Side-chain swaps in a minibinder against a GAF domain-containing protein

Our target was a GAF domain-containing protein from Hymenobacteraceae, with this sequence: MDNTLTSLQDSAKEEERIAKLYGYNITKEYVKSGTFQHVVGMAAHIFNVPIALINFQDKEHALIDSSIGLDGYDIVDRDVTLCSQAILREEVTVFRNAKEEPCLSNNPFVHGDFGLRFYAGAPIRTLEGYCIGVLGIGDTKPRDFTTEDEDVLEGLAAIIVNELEENKRRTEVG

We started from this 68-residue minibinder: SEEARLQKLADGLIRVVKLMPRVKNKAIREDLRQRMVSKVDKIEENMGDNQRLKGQVAYLREKLDKLR

Structure prediction before any mutation:
Amino acid sequence: MDNTLTSLQDSAKEEERIAKLYGYNITKEYVKSGTFQHVVGMAAHIFNVPIALINFQDKEHALIDSSIGLDGYDIVDRDVTLCSQAILREEVTVFRNAKEEPCLSNNPFVHGDFGLRFYAGAPIRTLEGYCIGVLGIGDTKPRDFTTEDEDVLEGLAAIIVNELEENKRRTEVG
Amino acid sequence: SEEARLQKLADGLIRVVKLMPRVKNKAIREDLRQRMVSKVDKIEENMGDNQRLKGQVAYLREKLDKLR
């Protein structure tokens, strides 16, 4: 089959995903406002973790909207974040011990002074099915993470989607 | 659609309420509980006669009341 057709379909899907992201007015200025800090707070307290974040991914960058434990980070290279692994899946991504993950062997959060050991990321998926970002939690210690924990993290991600939709409706009406 | 949006929110809240008892700090848990009640209120205001959403709202209110 023609690989050019498949590549064009992949590019069209990515352009639609990015268009959906920007349709929520998610820009560098918007994400810096900490719009979803309350959801990040819920995650941190429910799971008792020192690291929680929401980021949205455009073509080249992860735009960190709200975070705990990541002072000084607001835009990072998309290829460096653990969120790039989570956005590739329909399900929650779980690294119970990130040091044991071959795909993270060069990741500076895992092998540098930050010392990340646990990560779970739930995709932020629009009603149309586009994954525009990730709700992530992390710890400097390895952790178990059950399917019930995954369900809860997905539930928190769904709250983010609802608030994006509500915000869009208010902007369009106003 | 509005019904699809409300259904996704209700499903998400049901997932979250399962682990709310894990939050041991009472003041923090009460703040989170009140935020979830506010979202349940929005579902109830907009759900009309949707019987699934009505059942989910009743379930959520019962579970959230037990977290006081």
């Amino acid at each position: 089959m023609d690989n050019t057709l498949t590549s064009l379909q992949d590019s069209a899907k990515e352009e639609e995903r990015i268009a959906k992201l920007y349709g929520y007015n998610i820009t560098k200025e918007y994400v810096k406002s900490g719009t979803f800090q309350h959801v990040v707070g819920m995650a941190a307290h429910i799971f008792n973790v020192p690291i929680a974040l929401i980021n949205f991914q455009d073509k080249e960058h992860a735009l960190i909207d709200s975070s705990i434990g990541l002072d000084g980070y607001d835009i990072v290279d998309r290829d460096v974040t653990l969120c790039s692994q989570a956005i590739l899946r329909e399900e929650v991504t779980v690294f119970r011990n990130a040091k044991e993950e071959p795909c993270l062997s060069n990741n500076p959060f895992v092998h540098g002074d930050f010392g990340l050991r646990f990560y779970a990321g739930a995709p932020i998926r629009t009603l149309e099915g586009y994954c525009i970002g990730v709700l992530g939690i992390g710890d400097t210690k390895p952790r178990d993470f059950t399917t019930e924990d995954e369900d809860v993290l997905e539930g928190l991600a769904a709250i983010i989607v609802n608030e994006l939709e509500e915000n869009k409706r208010r902007t369009e009406v106003g | 659609s509005e019904e699809a949006r409300l259904q996704k929110l209700a499903d998400g809240l049901i997932r979250v309420v399962k682990l709310m008892p894990r939050v041991k700090n009472k003041a923090i848990r009460e703040d989170l509980r009140q935020r979830m009640v506010s979202k349940v209120d929005k579902i109830e205001e907009n759900m009309g006669d949707n019987q699934r959403l009505k059942g989910q709202v009743a379930y959520l209110r019962e579970k959230l009341d037990k977290l006081r």

Let's begin with the site, which was mostly helical. One stretch of the target offered a nonpolar patch made of V152, G155, L156 and I159. The acidic E148, D149, D151 and E154 lay at one end of it, and N162, E163, E166 and R169 at the other, with L127 on a nearby loop. A second helical stretch supplied H38, M42, H45 and I46. The binder laid its first helix along the nonpolar patch, while its second helix reached from the target's H45 across to E166.

All the structures and binding outcomes here were computed predictions, and none was measured in an experiment. Each variant was made from, and compared with, the best design so far, which I'll call the template.

Variant 1. We begin with K8→M in the binder's first helix, where lysine lay against the target's L127, A158 and V161. The predicted effect on binding was strongly favorable, and this variant became the template. Methionine kept the same neighbors, while the binder's R5 stopped resting against the target's R169. Those neighbors of position 8 were all nonpolar, so they probably suited a side chain with similar reach and no charge.

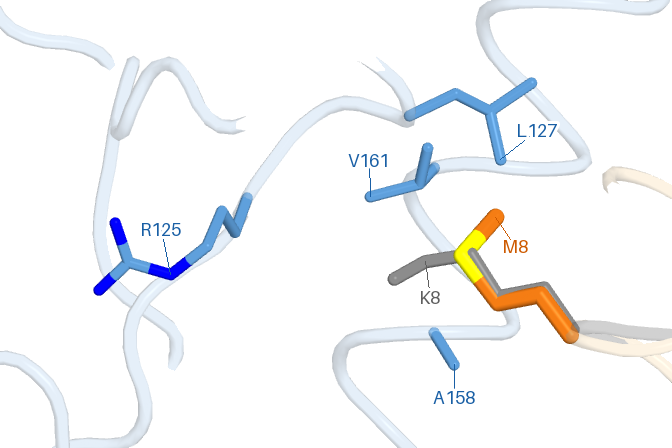
K8→M beside the target's L127, A158 and V161, with the old side chain in gray, the new one in orange and target residues in blue. The close-ups each come from a single predicted structure, whose polar contacts are dashed; only those that persist from model to model count as bonds in the text.

Variant 2. Next door, L9→H replaced a leucine that touched the target's N162. Here the swap sharply lowered predicted binding. The binder could not be placed reliably on the target, so I have no new contacts to offer. A compact, polar ring may have been a poor substitute for leucine's nonpolar surface.

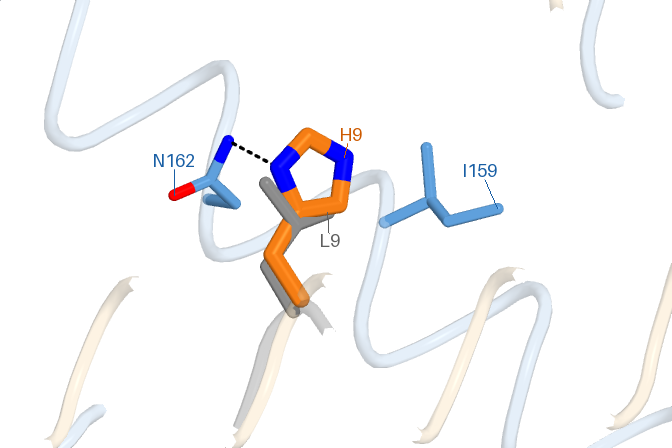
L9→H with the target's I159 and N162.

Variant 3. In the second helix, I28→N changed an isoleucine that rested on the target's H45. This variant was predicted to leave the binder less able to bind. Asparagine still touched H45 and even made a hydrogen bond to it. Presumably that bond did not repay the loss of nonpolar bulk and the cost of taking an amide out of water.

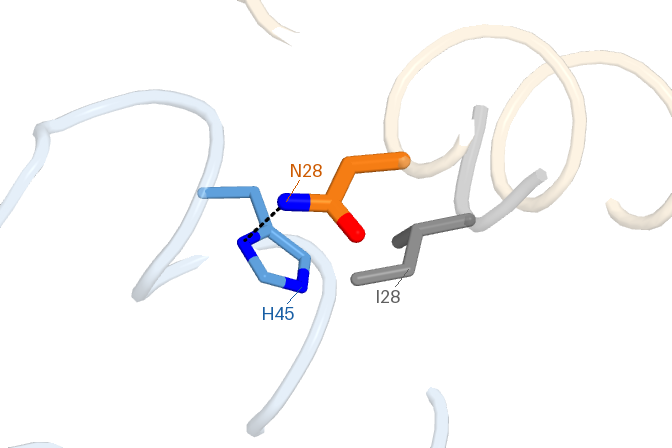
I28→N with the target's H45.

Variant 4. Back in the first helix, R15→M replaced an arginine that lay along the target's D151 and G155 and formed a salt bridge with E154. Modelled binding worsened greatly. Methionine stayed against D151 and G155, but the bridge was gone. Compare position 8: there, trading a charge for methionine happened among nonpolar neighbors, whereas this acidic patch probably needed the charge.

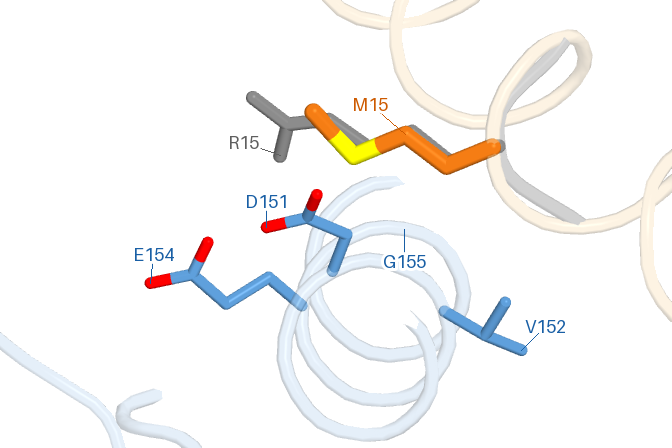
R15→M with the target's D151, E154 and G155.

Variant 5. Now take a pair in the first helix, L9→V and R22→F. The leucine had touched the target's N162, and the arginine had formed a salt bridge with D149. Their computed effect on binding was strongly detrimental, and no dependable arrangement of the complex emerged. Valine is short and less comfortable in a helix, and phenylalanine cannot form a salt bridge, so either could have been responsible.

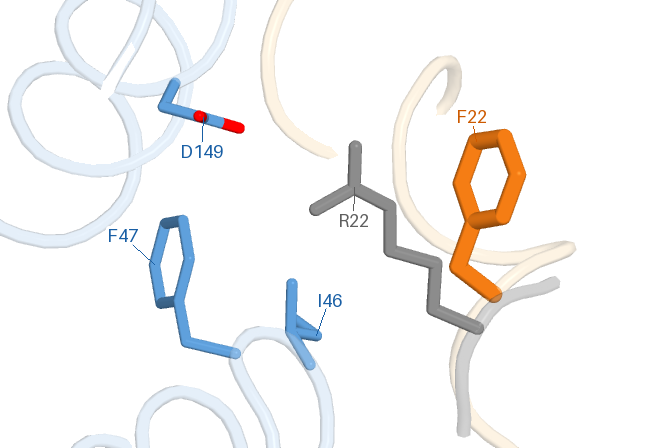
R22→F with the target's I46, F47 and D149.

Variant 6. L9→M changed that same leucine beside the target's N162, this time alone. The swap lowered predicted binding by a wide margin. Yet methionine touched both N162 and I159, so the contacts don't explain the result. One possibility is that its flexible chain was costly to hold in place.

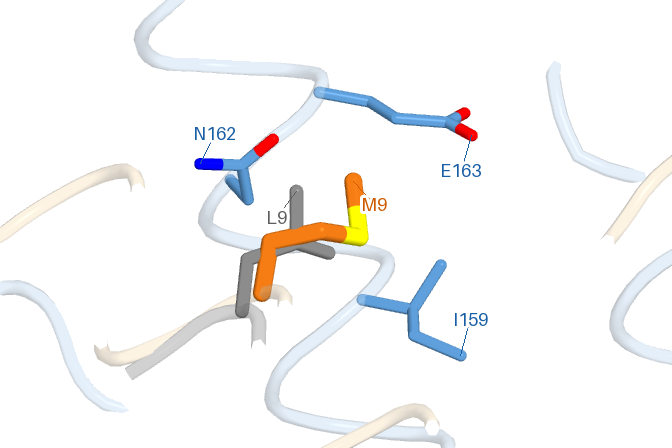
L9→M with the target's I159, N162 and E163.

Variant 7. R15→Y and K42→R put a swap in each helix. R15 had touched the target's D151 and G155 and paired with E154, while K42 had paired with E166, close to the target's positive R170. The variant was expected to be far less able to bind, and its position on the target was uncertain. I would suspect the lost charge at position 15, as in variant 4, though the two swaps can't be separated here.

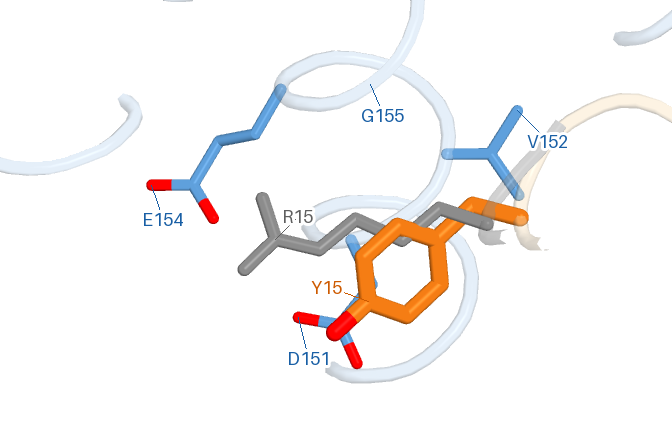
R15→Y with the target's D151, E154 and G155.

Variant 8. L13→F in the first helix and I28→F in the second replaced residues resting on the target's I159 and H45, respectively. Predicted binding with the pair worsened markedly. Both rings kept those partners, and F28 also reached G41. Elsewhere, the binder's R5 settled against E166 and its R15 gained a salt bridge to D151, while its K42 lost the bridge to E166. The bulkier rings may have shifted the fit, and the added contacts evidently did not compensate.

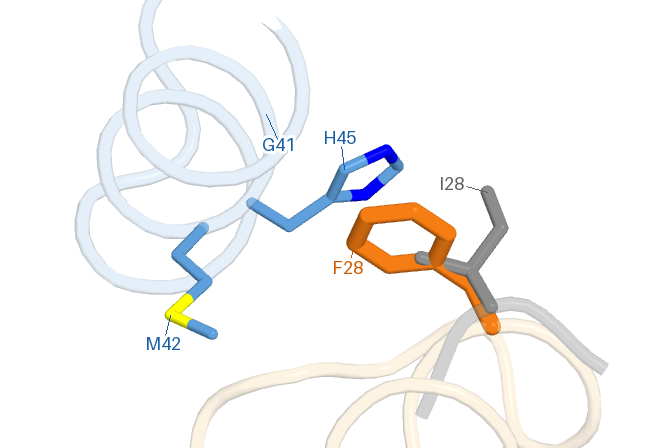
I28→F with the target's G41, M42 and H45.

Variant 9. V16→N changed a first-helix valine that sat against the target's G155 and L156. The effect on modelled binding was severely detrimental, with no trustworthy placement of the binder. Glycine has no side chain and lets a partner helix come very close, so a polar amide there would probably have been buried without good hydrogen-bond partners.

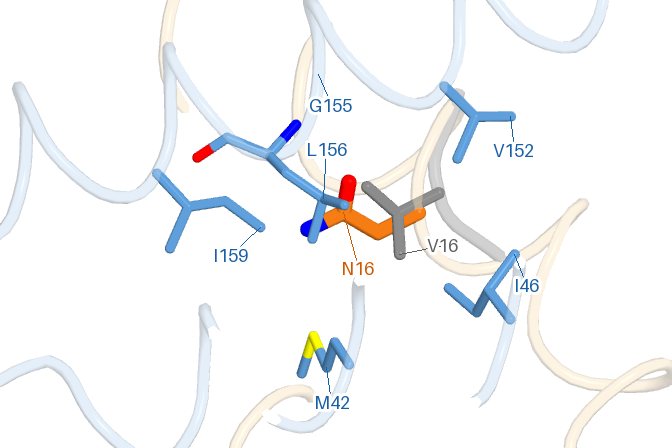
V16→N, laid onto the earlier design's pose, with the target's V152, G155, L156 and I159.

Variant 10. Late in the first helix came L19→Y and M20→W. The leucine had touched the target's I46, E148 and V152, and the methionine had touched I46. Together the swaps greatly lowered computed binding. Tyrosine kept only E148 and V152, tryptophan found no consistent partner, and the binder's V23 lost touch with H45. Both swapped positions had let go of I46, perhaps because this corner could not accommodate so much bulk.

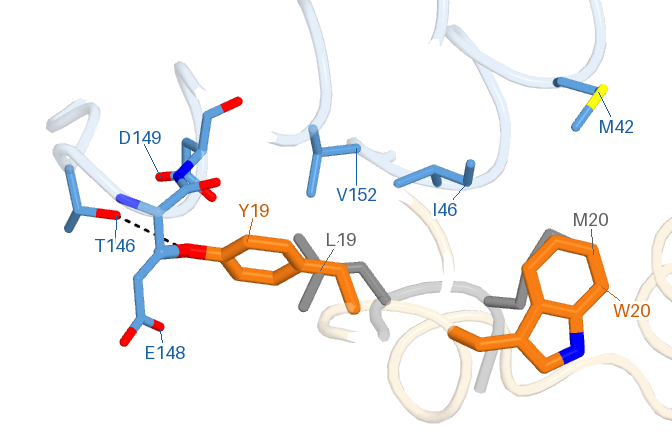
L19→Y and M20→W with the target's I46, E148 and V152.

Variant 11. L9→Y takes us back to the leucine beside the target's N162. This variant was predicted to leave the binder better able to bind, and it became the template, carrying M8 and Y9. Tyrosine lay against I159 and N162. Methionine had reached those too, so the difference probably lay in how they were covered. Tyrosine offers a rigid face, larger and less polar than histidine's, with a hydroxyl that tolerates polar surroundings.

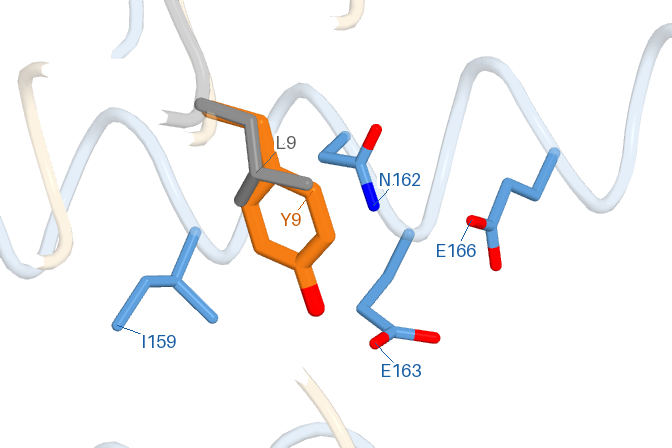
L9→Y with the target's I159, N162, E163 and E166.

Variant 12. In the second helix, K39→Y replaced a lysine that touched the target's I159, hydrogen-bonded to H38 and formed a salt bridge with E163. Binding with this swap was predicted to worsen. Tyrosine retained only the I159 contact, so losing the polar interactions was the likely cost.

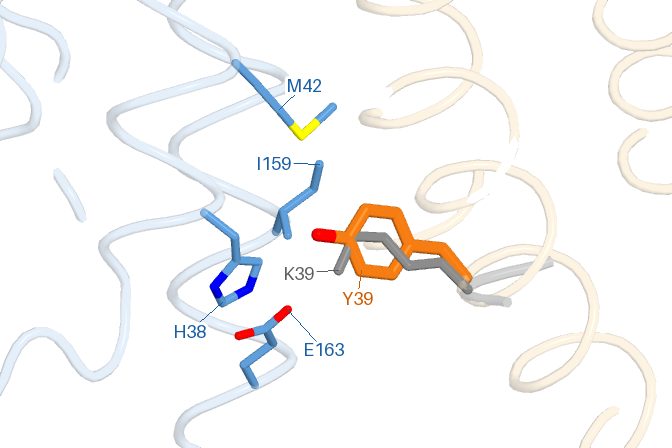
K39→Y with the target's H38, I159 and E163.

Variant 13. At the start of the first helix, E2→Y replaced a glutamate paired with the target's R169. The computed effect on binding was detrimental. Tyrosine merely grazed E166, which was probably a poor exchange for a salt bridge.

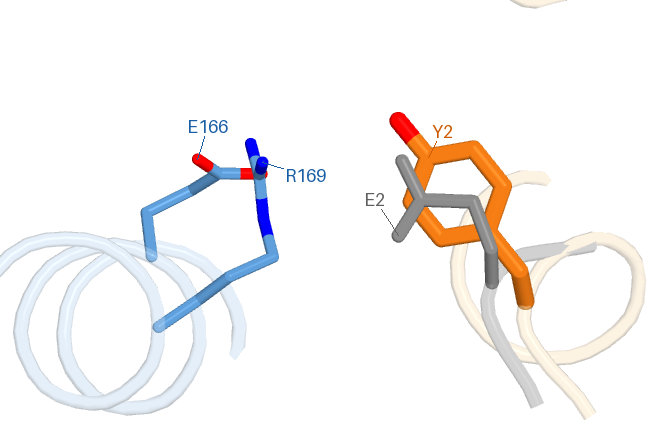
E2→Y with the target's E166 and R169.

Variant 14. V16→L and L19→Q changed successive turns of the first helix, where valine had met the target's G155 and L156, and leucine its E148 and V152. Here predicted binding fell steeply, and the complex was too uncertain to read contacts from. Leucine may have crowded the close approach at G155, glutamine may have covered V152 poorly, or both.

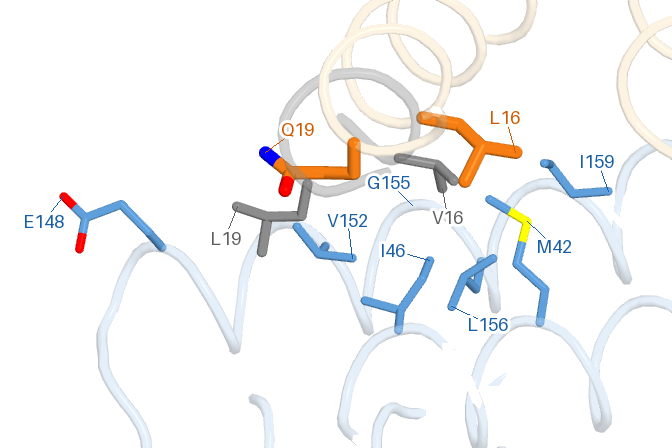
V16→L and L19→Q with the target's E148, V152, G155 and L156.

Variant 15. Y9→D replaced the template's tyrosine, which lay against the target's I159 and N162. The variant was expected to be much less able to bind, and it had no reliable docked position. Aspartate likely removed the covering surface while bringing a negative charge near the target's E163 and E166.

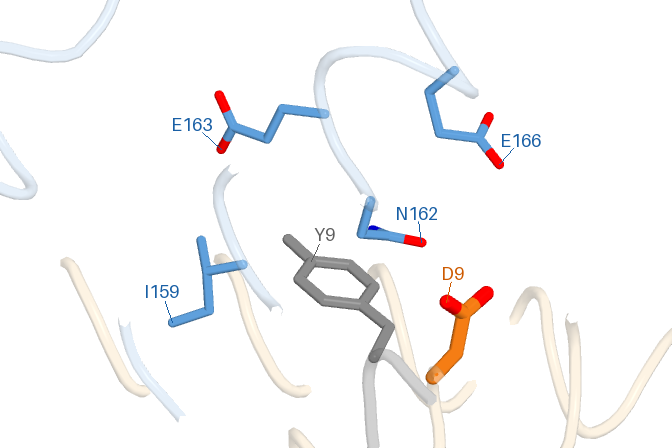
Y9→D with the target's I159, N162, E163 and E166.

Variant 16. R5→M and L13→V both fell in the first helix. R5 had hydrogen-bonded to the target's N162, touched E165 and paired with E166, though near the like charge of R169. L13 had rested on I159. Modelled binding with these swaps worsened greatly, and the binder's placement was unresolved. Losing arginine's polar interactions or shortening the reach to I159 could each have contributed.

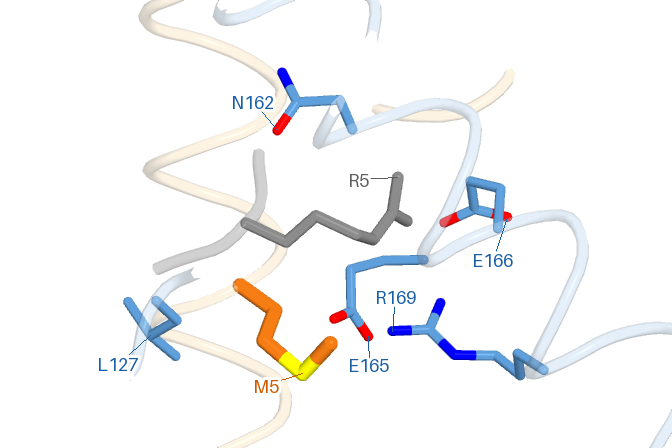
R5→M with the target's N162, E165, E166 and R169.

Variant 17. A4→I and R5→L changed an alanine that just brushed the target's L127, along with that same arginine at N162, E165 and E166. The predicted effect on binding was strongly detrimental. Isoleucine still only skimmed L127. Leucine lay against L127, N162 and E165, without the hydrogen bond or salt bridge. Their loss plausibly outweighed any relief from repulsion by R169, although R5 was never swapped alone.

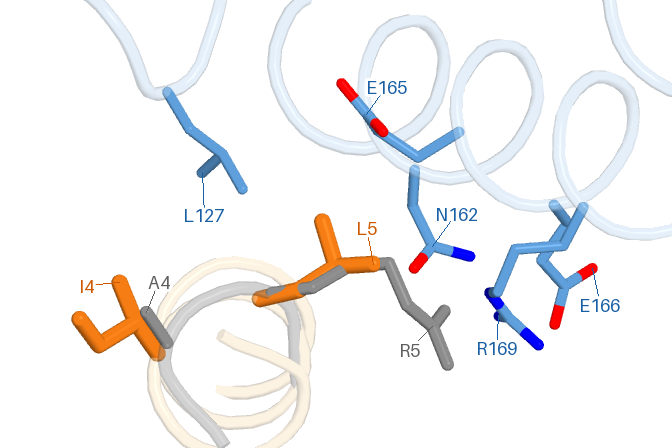
R5→L and A4→I with the target's L127, N162, E165 and E166.

Variant 18. R15→K in the first helix came with L32→H in the second. The arginine had touched the target's D151 and G155 and paired with E154, and the leucine had rested on M42. Here the swaps raised predicted binding, and both entered the template. Lysine preserved the arginine's contacts, including the salt bridge, while histidine stayed against M42 and added a hydrogen bond to H45. Adding a bond while keeping the existing partners may explain the gain, but neither swap can take the credit alone.

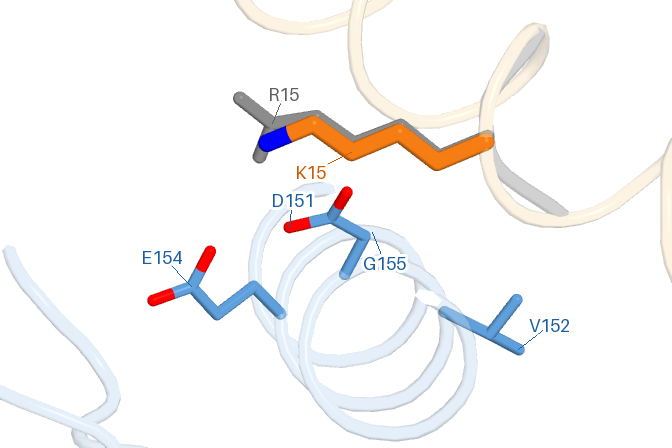
R15→K with the target's D151, E154 and G155.

That made variant 18 the best design overall. It carried K8→M, L9→Y, R15→K and L32→H, its interface was modelled with confidence, and it was predicted to bind far better than the starting design.

Here is its sequence: SEEARLQMYADGLIKVVKLMPRVKNKAIREDHRQRMVSKVDKIEENMGDNQRLKGQVAYLREKLDKLR

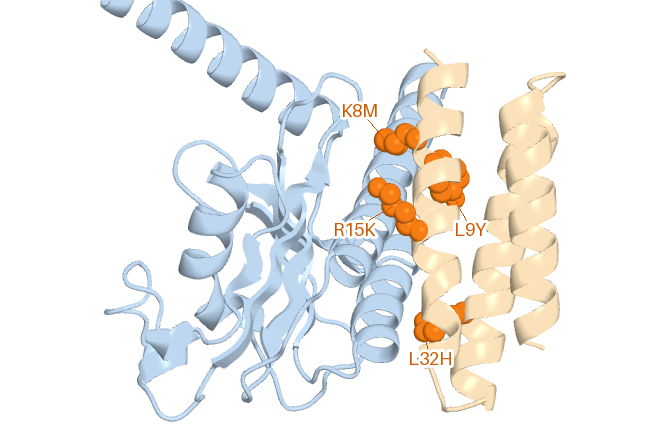
The whole final complex, with the target in pale blue, the binder in pale orange and the side chains that differ from the start as orange spheres.

So what did this target want from a binder? The predictions favored a first helix with an uncharged, closely fitting middle. That meant methionine at position 8 against the target's L127 and V161, and tyrosine at 9 over I159 and N162. The binder's L13, V16 and L19 continued that surface along the target's I159, G155, L156 and V152, although the evidence for 13 and 19 came only from paired swaps.

Around that middle, the predictions favored complementary charges: glutamate at binder position 2 for the target's R169, and lysine or arginine at 15 for E154. Paired swaps also supported keeping arginine at 5 for N162 and E166, and at 22 for D149. On the second helix, the preferred design kept isoleucine at 28 against the target's H45 and lysine at 39 beside I159, with histidine at 32 reaching both M42 and H45.

The predictions argued against trading those charges for neutral side chains, putting asparagine at 16 or 28, and using histidine, methionine or aspartate at 9. They also disfavored pairs of bulky rings at 13 and 28 or at 19 and 20. An extra contact was not enough to raise predicted binding, and the favored side chains were those that appeared to match their patch of the target in size, shape and charge.